# Side-chain swaps in a minibinder against a peptidase C39 domain

The target is a peptidase C39 domain-containing protein from Candidatus Vogelbacteria.

Target sequence: MSKLGLTPYSQYLDLFKPGYKKTGCGITCLGMFLGKKISNLDELYELGLEQNAYQPEVGWRHKGLAELASSFGLTGSYNLDLAEEDMELALVKLKTELAKGPVVVSVFAKYKPGNTEGHLAVLLNLDDQEAVLLDPATRDRAKIELKMSAQKFIKAWKKRLVVFRD

Starting binder sequence: SSSSSDPNLIAALRLLDAANIARKDPSMPVEEREKKLVKILREVKAHMKNMDGASKEERKAARKRKRQVIMLQ

A model of the two together, with the target as the first chain:
């Protein structure tokens, strides 16, 4: 176990089946919260497929991930779509959930606003200056913990989040 | 500045002070604080749209204060 009780997994280092790595950001984020409740991430990925939490045209459905988390006993899990809210109001709600623990956030891939590809990462902290994340999209375990300016994070955030919680 | 202050600026700053008090209140449940902050920030937005008499510096300070209320613990 690492910071805040999460296991810092990498989708490239901790998923082994071909094809799972490239599409593995959402399931790897869930795995970070489950830790020792799972034997390995490949099995978690397969359970997600069996429960229809992954859809080729969308990727990992946020509600599907929350339902999968609930099946492991995290029954307070849910998704929140704030895309139609003003960013300032969305941030109040994000900070409210973050005060209760880490949350998964939907961002533009590579944190580039306007990217057609999305990405999921775990948000550990956000203050006026800095965001701290666990990002599963790295081949280097030392880089799973990722820091960036708060401004860069806010511009990259798609105003969607997934909560994995008891 | 202090010599001539826009009434919407004054109202926005008073609302932000109230939001900051609520943010710091250890006895307030987290969900109650969220509802109060959302309500206050909507009212702040309305006032800040109408600060035609406020200086650039006053507008910048108000935006910074609003961000602090949202982002600081």

All structures and effects on binding described here are computed, not measured in experiments.

## V to T at position 30, M to E at position 71

With V to T at position 30 and M to E at position 71, predicted binding goes down. Originally, V30 in binder helix 2 rests on target T96, while M71 in helix 3 packs against target L126, D127 and D128 and hydrogen-bonds through its backbone to target K95. The variant has no reliable pose. A carboxylate beside two aspartates may be repelled, but neither swap is isolated. The starting design remains the parent sequence.

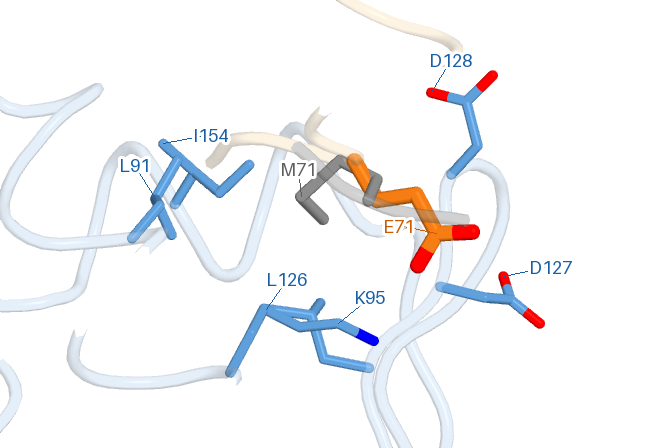
M to E at position 71, overlaid on the earlier pose near target L126, D127 and D128, with the old side chain gray, the new one orange and target residues blue. The close-ups each come from a single predicted structure, whose polar contacts are dashed; the text goes by what most predictions agree on, which may be fewer bonds.

## I to S at position 70, M to Y at position 71

The predicted effect of I to S at position 70 and M to Y at position 71 on binding is negative. The binder's I70, in helix 3, normally lies against target E88, L91 and V92. Serine offers little nonpolar surface and tyrosine is bulkier than methionine, so either could spoil the fit. The model cannot place this variant with confidence, and both swaps are dropped.

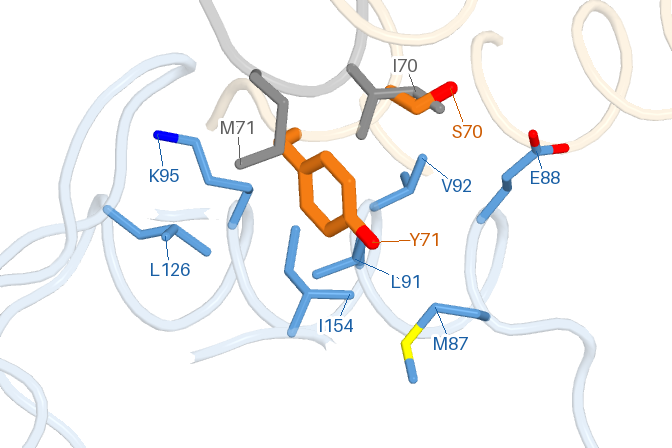
I to S at position 70 and M to Y at position 71, overlaid on the earlier pose near target L91, V92 and L126.

## K to F at position 45, K to R at position 66

Per the model, binding after K to F at position 45 and K to R at position 66 moves neither up nor down. In binder helix 2, F45 trades a salt bridge to target D86 for packing on target D86, E88 and L89. In helix 3, R66 only grazes target E88, whose salt bridge passes from K66 to the binder's R67. Gains and losses may cancel, and the parent sequence stands.

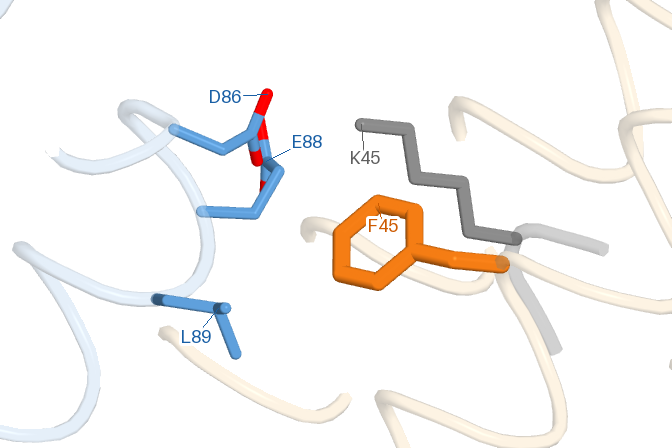
K to F at position 45, with target D86, E88 and L89.

## R to F at position 67

It seems that R to F at position 67 is highly favorable to predicted binding. The arginine, in binder helix 3, forms a salt bridge and a hydrogen bond with target D128. Phenylalanine instead packs on target D128 and I154, and the binder's M71, L72 and Q73 gain contacts with target L91, D128 and K95, respectively. Covering nonpolar surface is probably worth more here than the charge pair. This variant becomes the parent sequence.

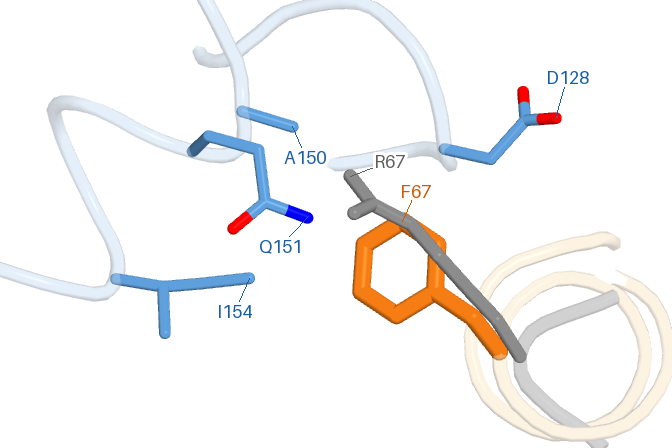
R to F at position 67, with target D128, A150, Q151 and I154.

## V to I at position 30

The variant with V to I at position 30 looks, in the model, like neither a better nor a worse binder than the parent sequence. Both side chains rest on target T96, and the extra carbon finds no new partner. Valine stays.

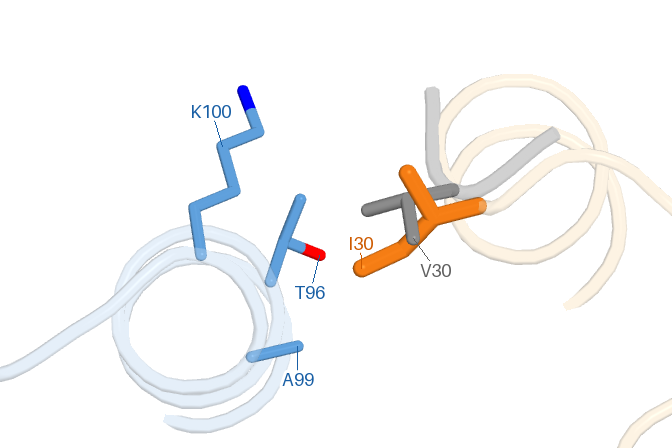
V to I at position 30, with target T96, A99 and K100.

## I to S at position 70

Basically, I to S at position 70 pushes predicted binding sharply downward. Even alone, this swap leaves no dependable pose. A small polar side chain presumably cannot replace isoleucine's cover over target L91 and V92, and I70 is retained.

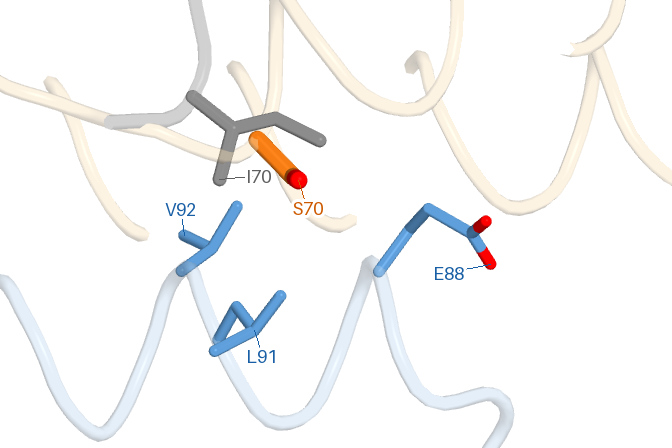
I to S at position 70, with target E88, L91 and V92.

## I to T at position 70

With I to T at position 70, modelled binding falls steeply. Threonine keeps the contact with target L91 but loses target E88 and V92. It is branched like isoleucine, so branching alone appears insufficient without the length and hydrophobicity. The swap is discarded.

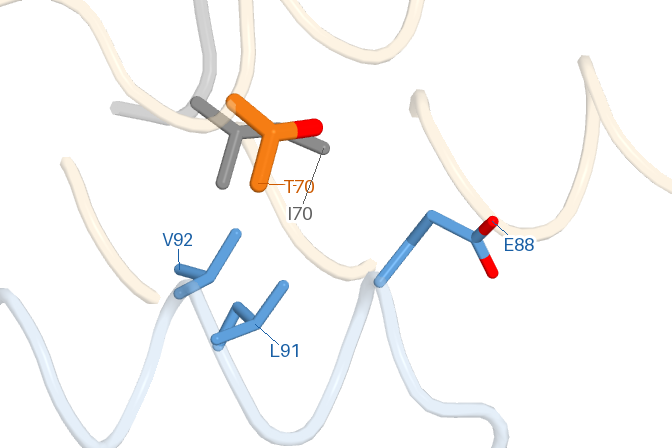
I to T at position 70, with target E88, L91 and V92.

## E to D at position 31, V to L at position 38

The computed effect of E to D at position 31 and V to L at position 38 on binding is positive. Both sit in binder helix 2. D31 preserves the salt bridge to target K100. V38 touches only target L89, whereas L38 also reaches target V92 and K93, and the binder's E34 now packs on that lysine too. The wider packing is a plausible cause, although the swaps are not separated. Both enter the parent sequence.

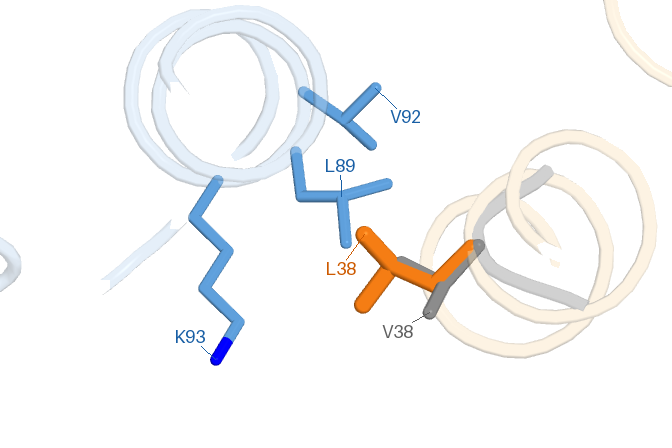
V to L at position 38, with target L89, V92 and K93.

## Q to E at position 73

Per the model, binding after Q to E at position 73 moves downward. The binder's terminal glutamine hydrogen-bonds to the backbone of target V92 and packs on target K95. Glutamate lacks the amide hydrogen-bond donor and hardly meets the lysine, despite their opposite charges. Those losses may explain the decline, and Q73 stays.

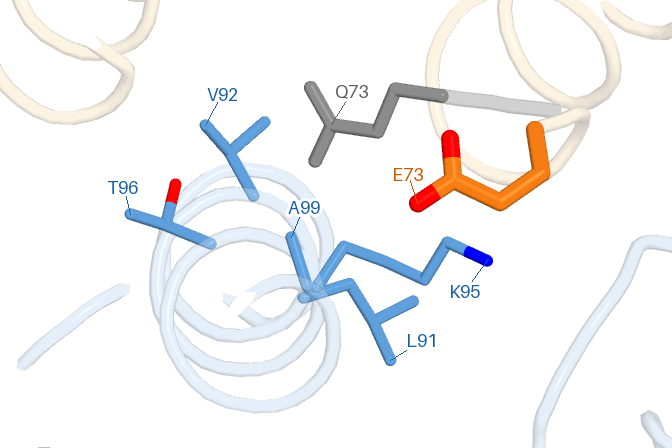
Q to E at position 73, with target V92, K95 and T96.

## M to H at position 71

It seems that M to H at position 71 is very unfavorable to predicted binding. In the parent sequence, methionine reaches target L91, L126, D127, D128 and I154, while the histidine variant has no trustworthy pose. A rigid, polar ring probably fits this largely hydrophobic site less well than a flexible, nonpolar chain. M71 is retained.

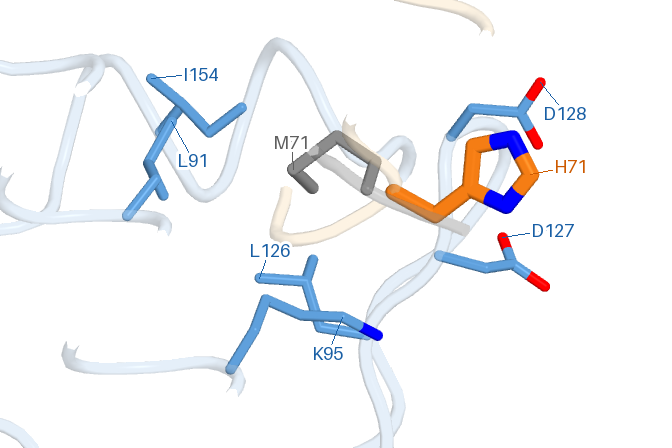
M to H at position 71, overlaid on the earlier pose near target L91, L126 and I154.

## E to R at position 34, L to M at position 37

The variant with E to R at position 34 and L to M at position 37 looks, computationally, like a much worse binder than the parent sequence. In binder helix 2, R34 loses glutamate's hydrogen bond to target T96 and puts positive charge near target K93. Position 37 only brushes target V92 either way. The contacts suggest the charge reversal is at fault, without proving it. Neither swap is kept.

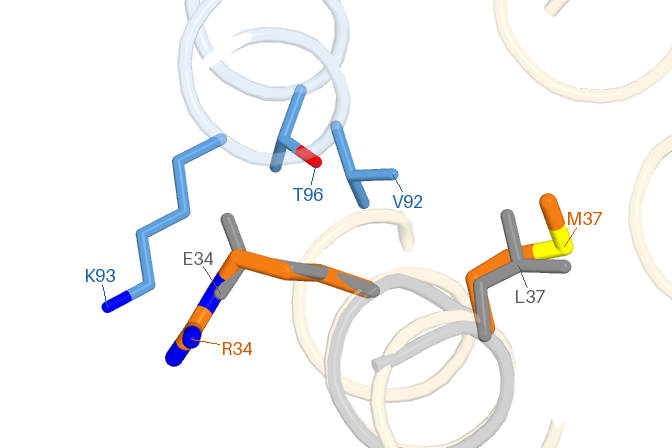
E to R at position 34 and L to M at position 37, with target V92, K93 and T96.

## E to N at position 34, K to F at position 66

Basically, E to N at position 34 and K to F at position 66 push expected binding far downward. The binder's shorter N34 still touches target T96 but loses the hydrogen bond to it and the packing on target K93. F66 lies against target E88 without lysine's salt bridge. Either loss could matter, and the parent sequence is unchanged.

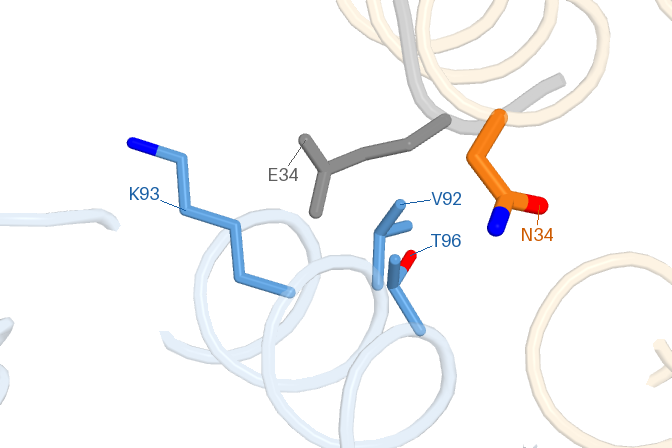
E to N at position 34, with target V92, K93 and T96.

## V to T at position 30, I to F at position 70

With V to T at position 30 and I to F at position 70, predicted binding drops greatly. The binder's T30 keeps valine's contacts, here target T96 and K100. F70 touches target E88 and V92 but misses L91, and the binder's F67 comes off target D128. The ring may displace helix 3, though threonine could contribute to the drop. Both swaps are rejected.

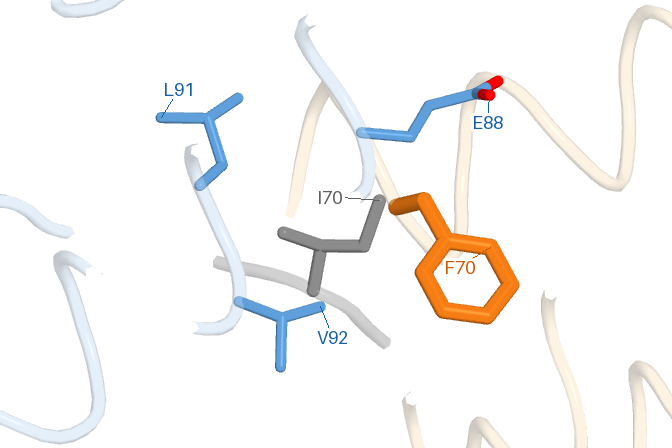
I to F at position 70, with target E88, L91 and V92.

## D to G at position 31, R to Y at position 42

The modelled effect of D to G at position 31 and R to Y at position 42 on binding is negative. Glycine gives up the salt bridge to target K100 and may loosen binder helix 2. Further along that helix, tyrosine packs on target L89 as arginine does, while the binder's L38 loses target K93. The cause is unresolved, and neither swap carries forward.

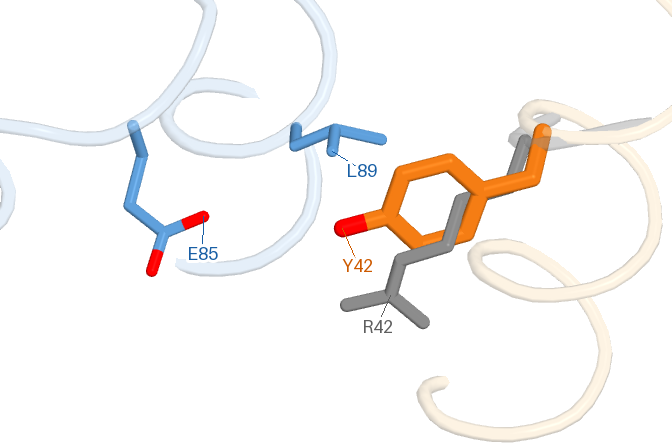
R to Y at position 42, with target E85 and L89.

## Q to Y at position 73

Per the model, binding after Q to Y at position 73 stays about level. Tyrosine packs on target V92, K95 and T96, with hydrogen bonds to the latter two. However, the binder's E34 and L38 lose target K93, and its R42 loses target L89, perhaps offsetting the gain. The parent sequence keeps Q73.

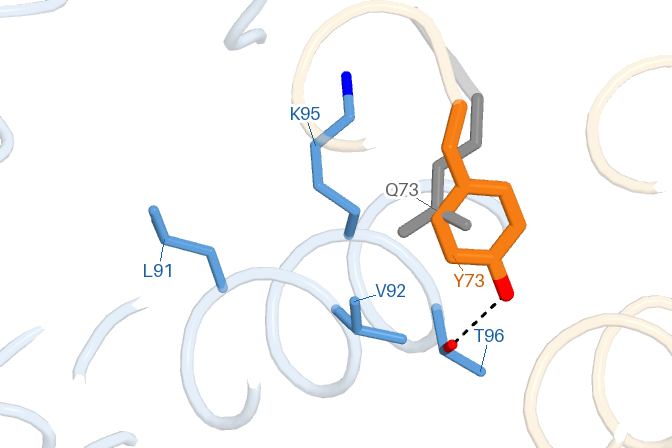
Q to Y at position 73, with target V92, K95 and T96.

## V to T at position 30, K to Y at position 66

It seems that V to T at position 30 with K to Y at position 66 is strongly unfavorable to predicted binding. The binder's T30 retains target T96 but not K100, and Y66 packs on target E88 without a salt bridge. Every variant carrying T30 fares worse, but each has a second swap, so blame cannot be assigned. Both are dropped.

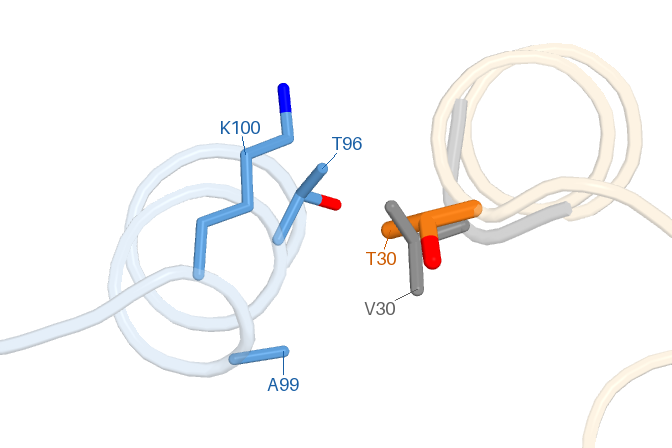
V to T at position 30, with target T96, A99 and K100.

## L to V at position 41, Q to N at position 73

The variant with L to V at position 41 and Q to N at position 73 looks, in the model, like a better binder than the parent sequence. In binder helix 2, L41 only skims target L89 and V92, whereas V41 packs on L89. N73 exchanges glutamine's contacts for a backbone hydrogen bond to target K95, and the binder's K45 adds a salt bridge to target E88. The smaller side chains may let the binder seat better, though neither is tested alone. Both join the parent sequence.

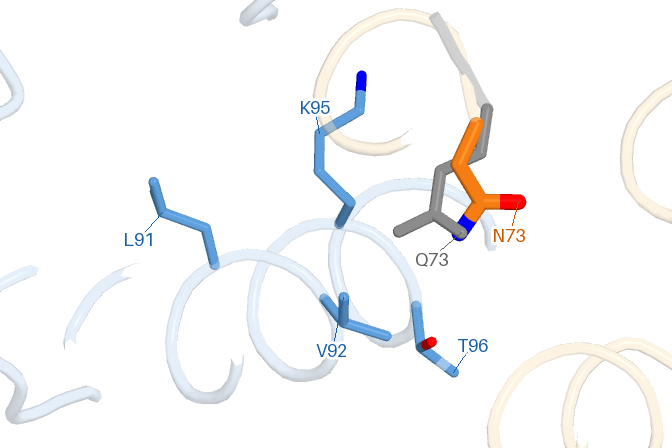
Q to N at position 73, with target V92, K95 and T96.

## K to L at position 66, N to L at position 73

Basically, K to L at position 66 and N to L at position 73 leave predicted binding where it is. The binder's L66 loses the salt bridge and scarcely touches target E88, while L73 keeps the backbone hydrogen bond and adds packing on target V92 and K95. Either these changes compensate or the salt bridge matters little. Neither swap is kept.

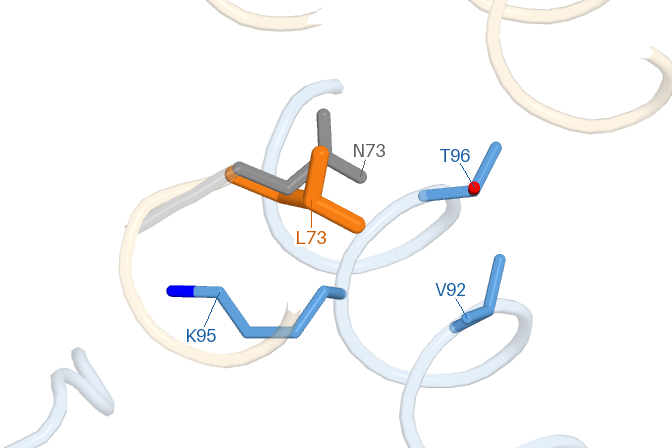
N to L at position 73, with target V92, K95 and T96.

## The resulting design

The best design carries E to D at position 31, V to L at position 38, L to V at position 41, R to F at position 67 and Q to N at position 73. It has a confidently modelled interface and is predicted to bind far better than the starting design.

Final binder sequence: SSSSSDPNLIAALRLLDAANIARKDPSMPVDEREKKLLKIVREVKAHMKNMDGASKEERKAARKRKFQVIMLN

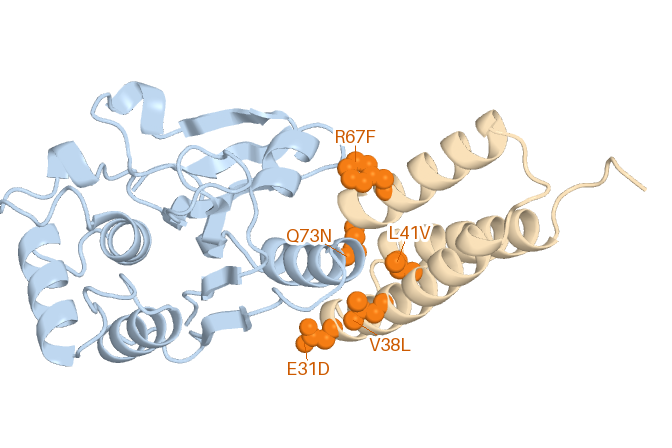
The final complex, with the target pale blue, the binder pale orange and side chains that differ from the start as orange spheres.

## What the target wants from a binder

The predictions favor a hydrophobic core on binder helix 3: phenylalanine at position 67 against target D128, Q151 and I154, isoleucine at 70 against target L91 and V92, and methionine at 71 against target L91, L126 and I154. On helix 2, they favor nonpolar side chains at 30, facing target T96, and at 38 and 41, facing target L89, although L38 and V41 each come from paired steps.

Around this core, the favored design places an acid at binder position 31 near target K100, glutamate at 34 to hydrogen-bond with target T96, and lysines at 45 and 66 by the target's acidic D86 and E88. The lysines appear replaceable in some combinations, and position 73 accepts several uncharged side chains.

The predictions argue most directly against serine or threonine at binder position 70, histidine at 71 and glutamate at 73. Paired steps also caution against replacing E34, particularly with a positive charge beside target K93, and against threonine at 30, glycine at 31, glutamate at 71 and aromatic rings at 66 or 70.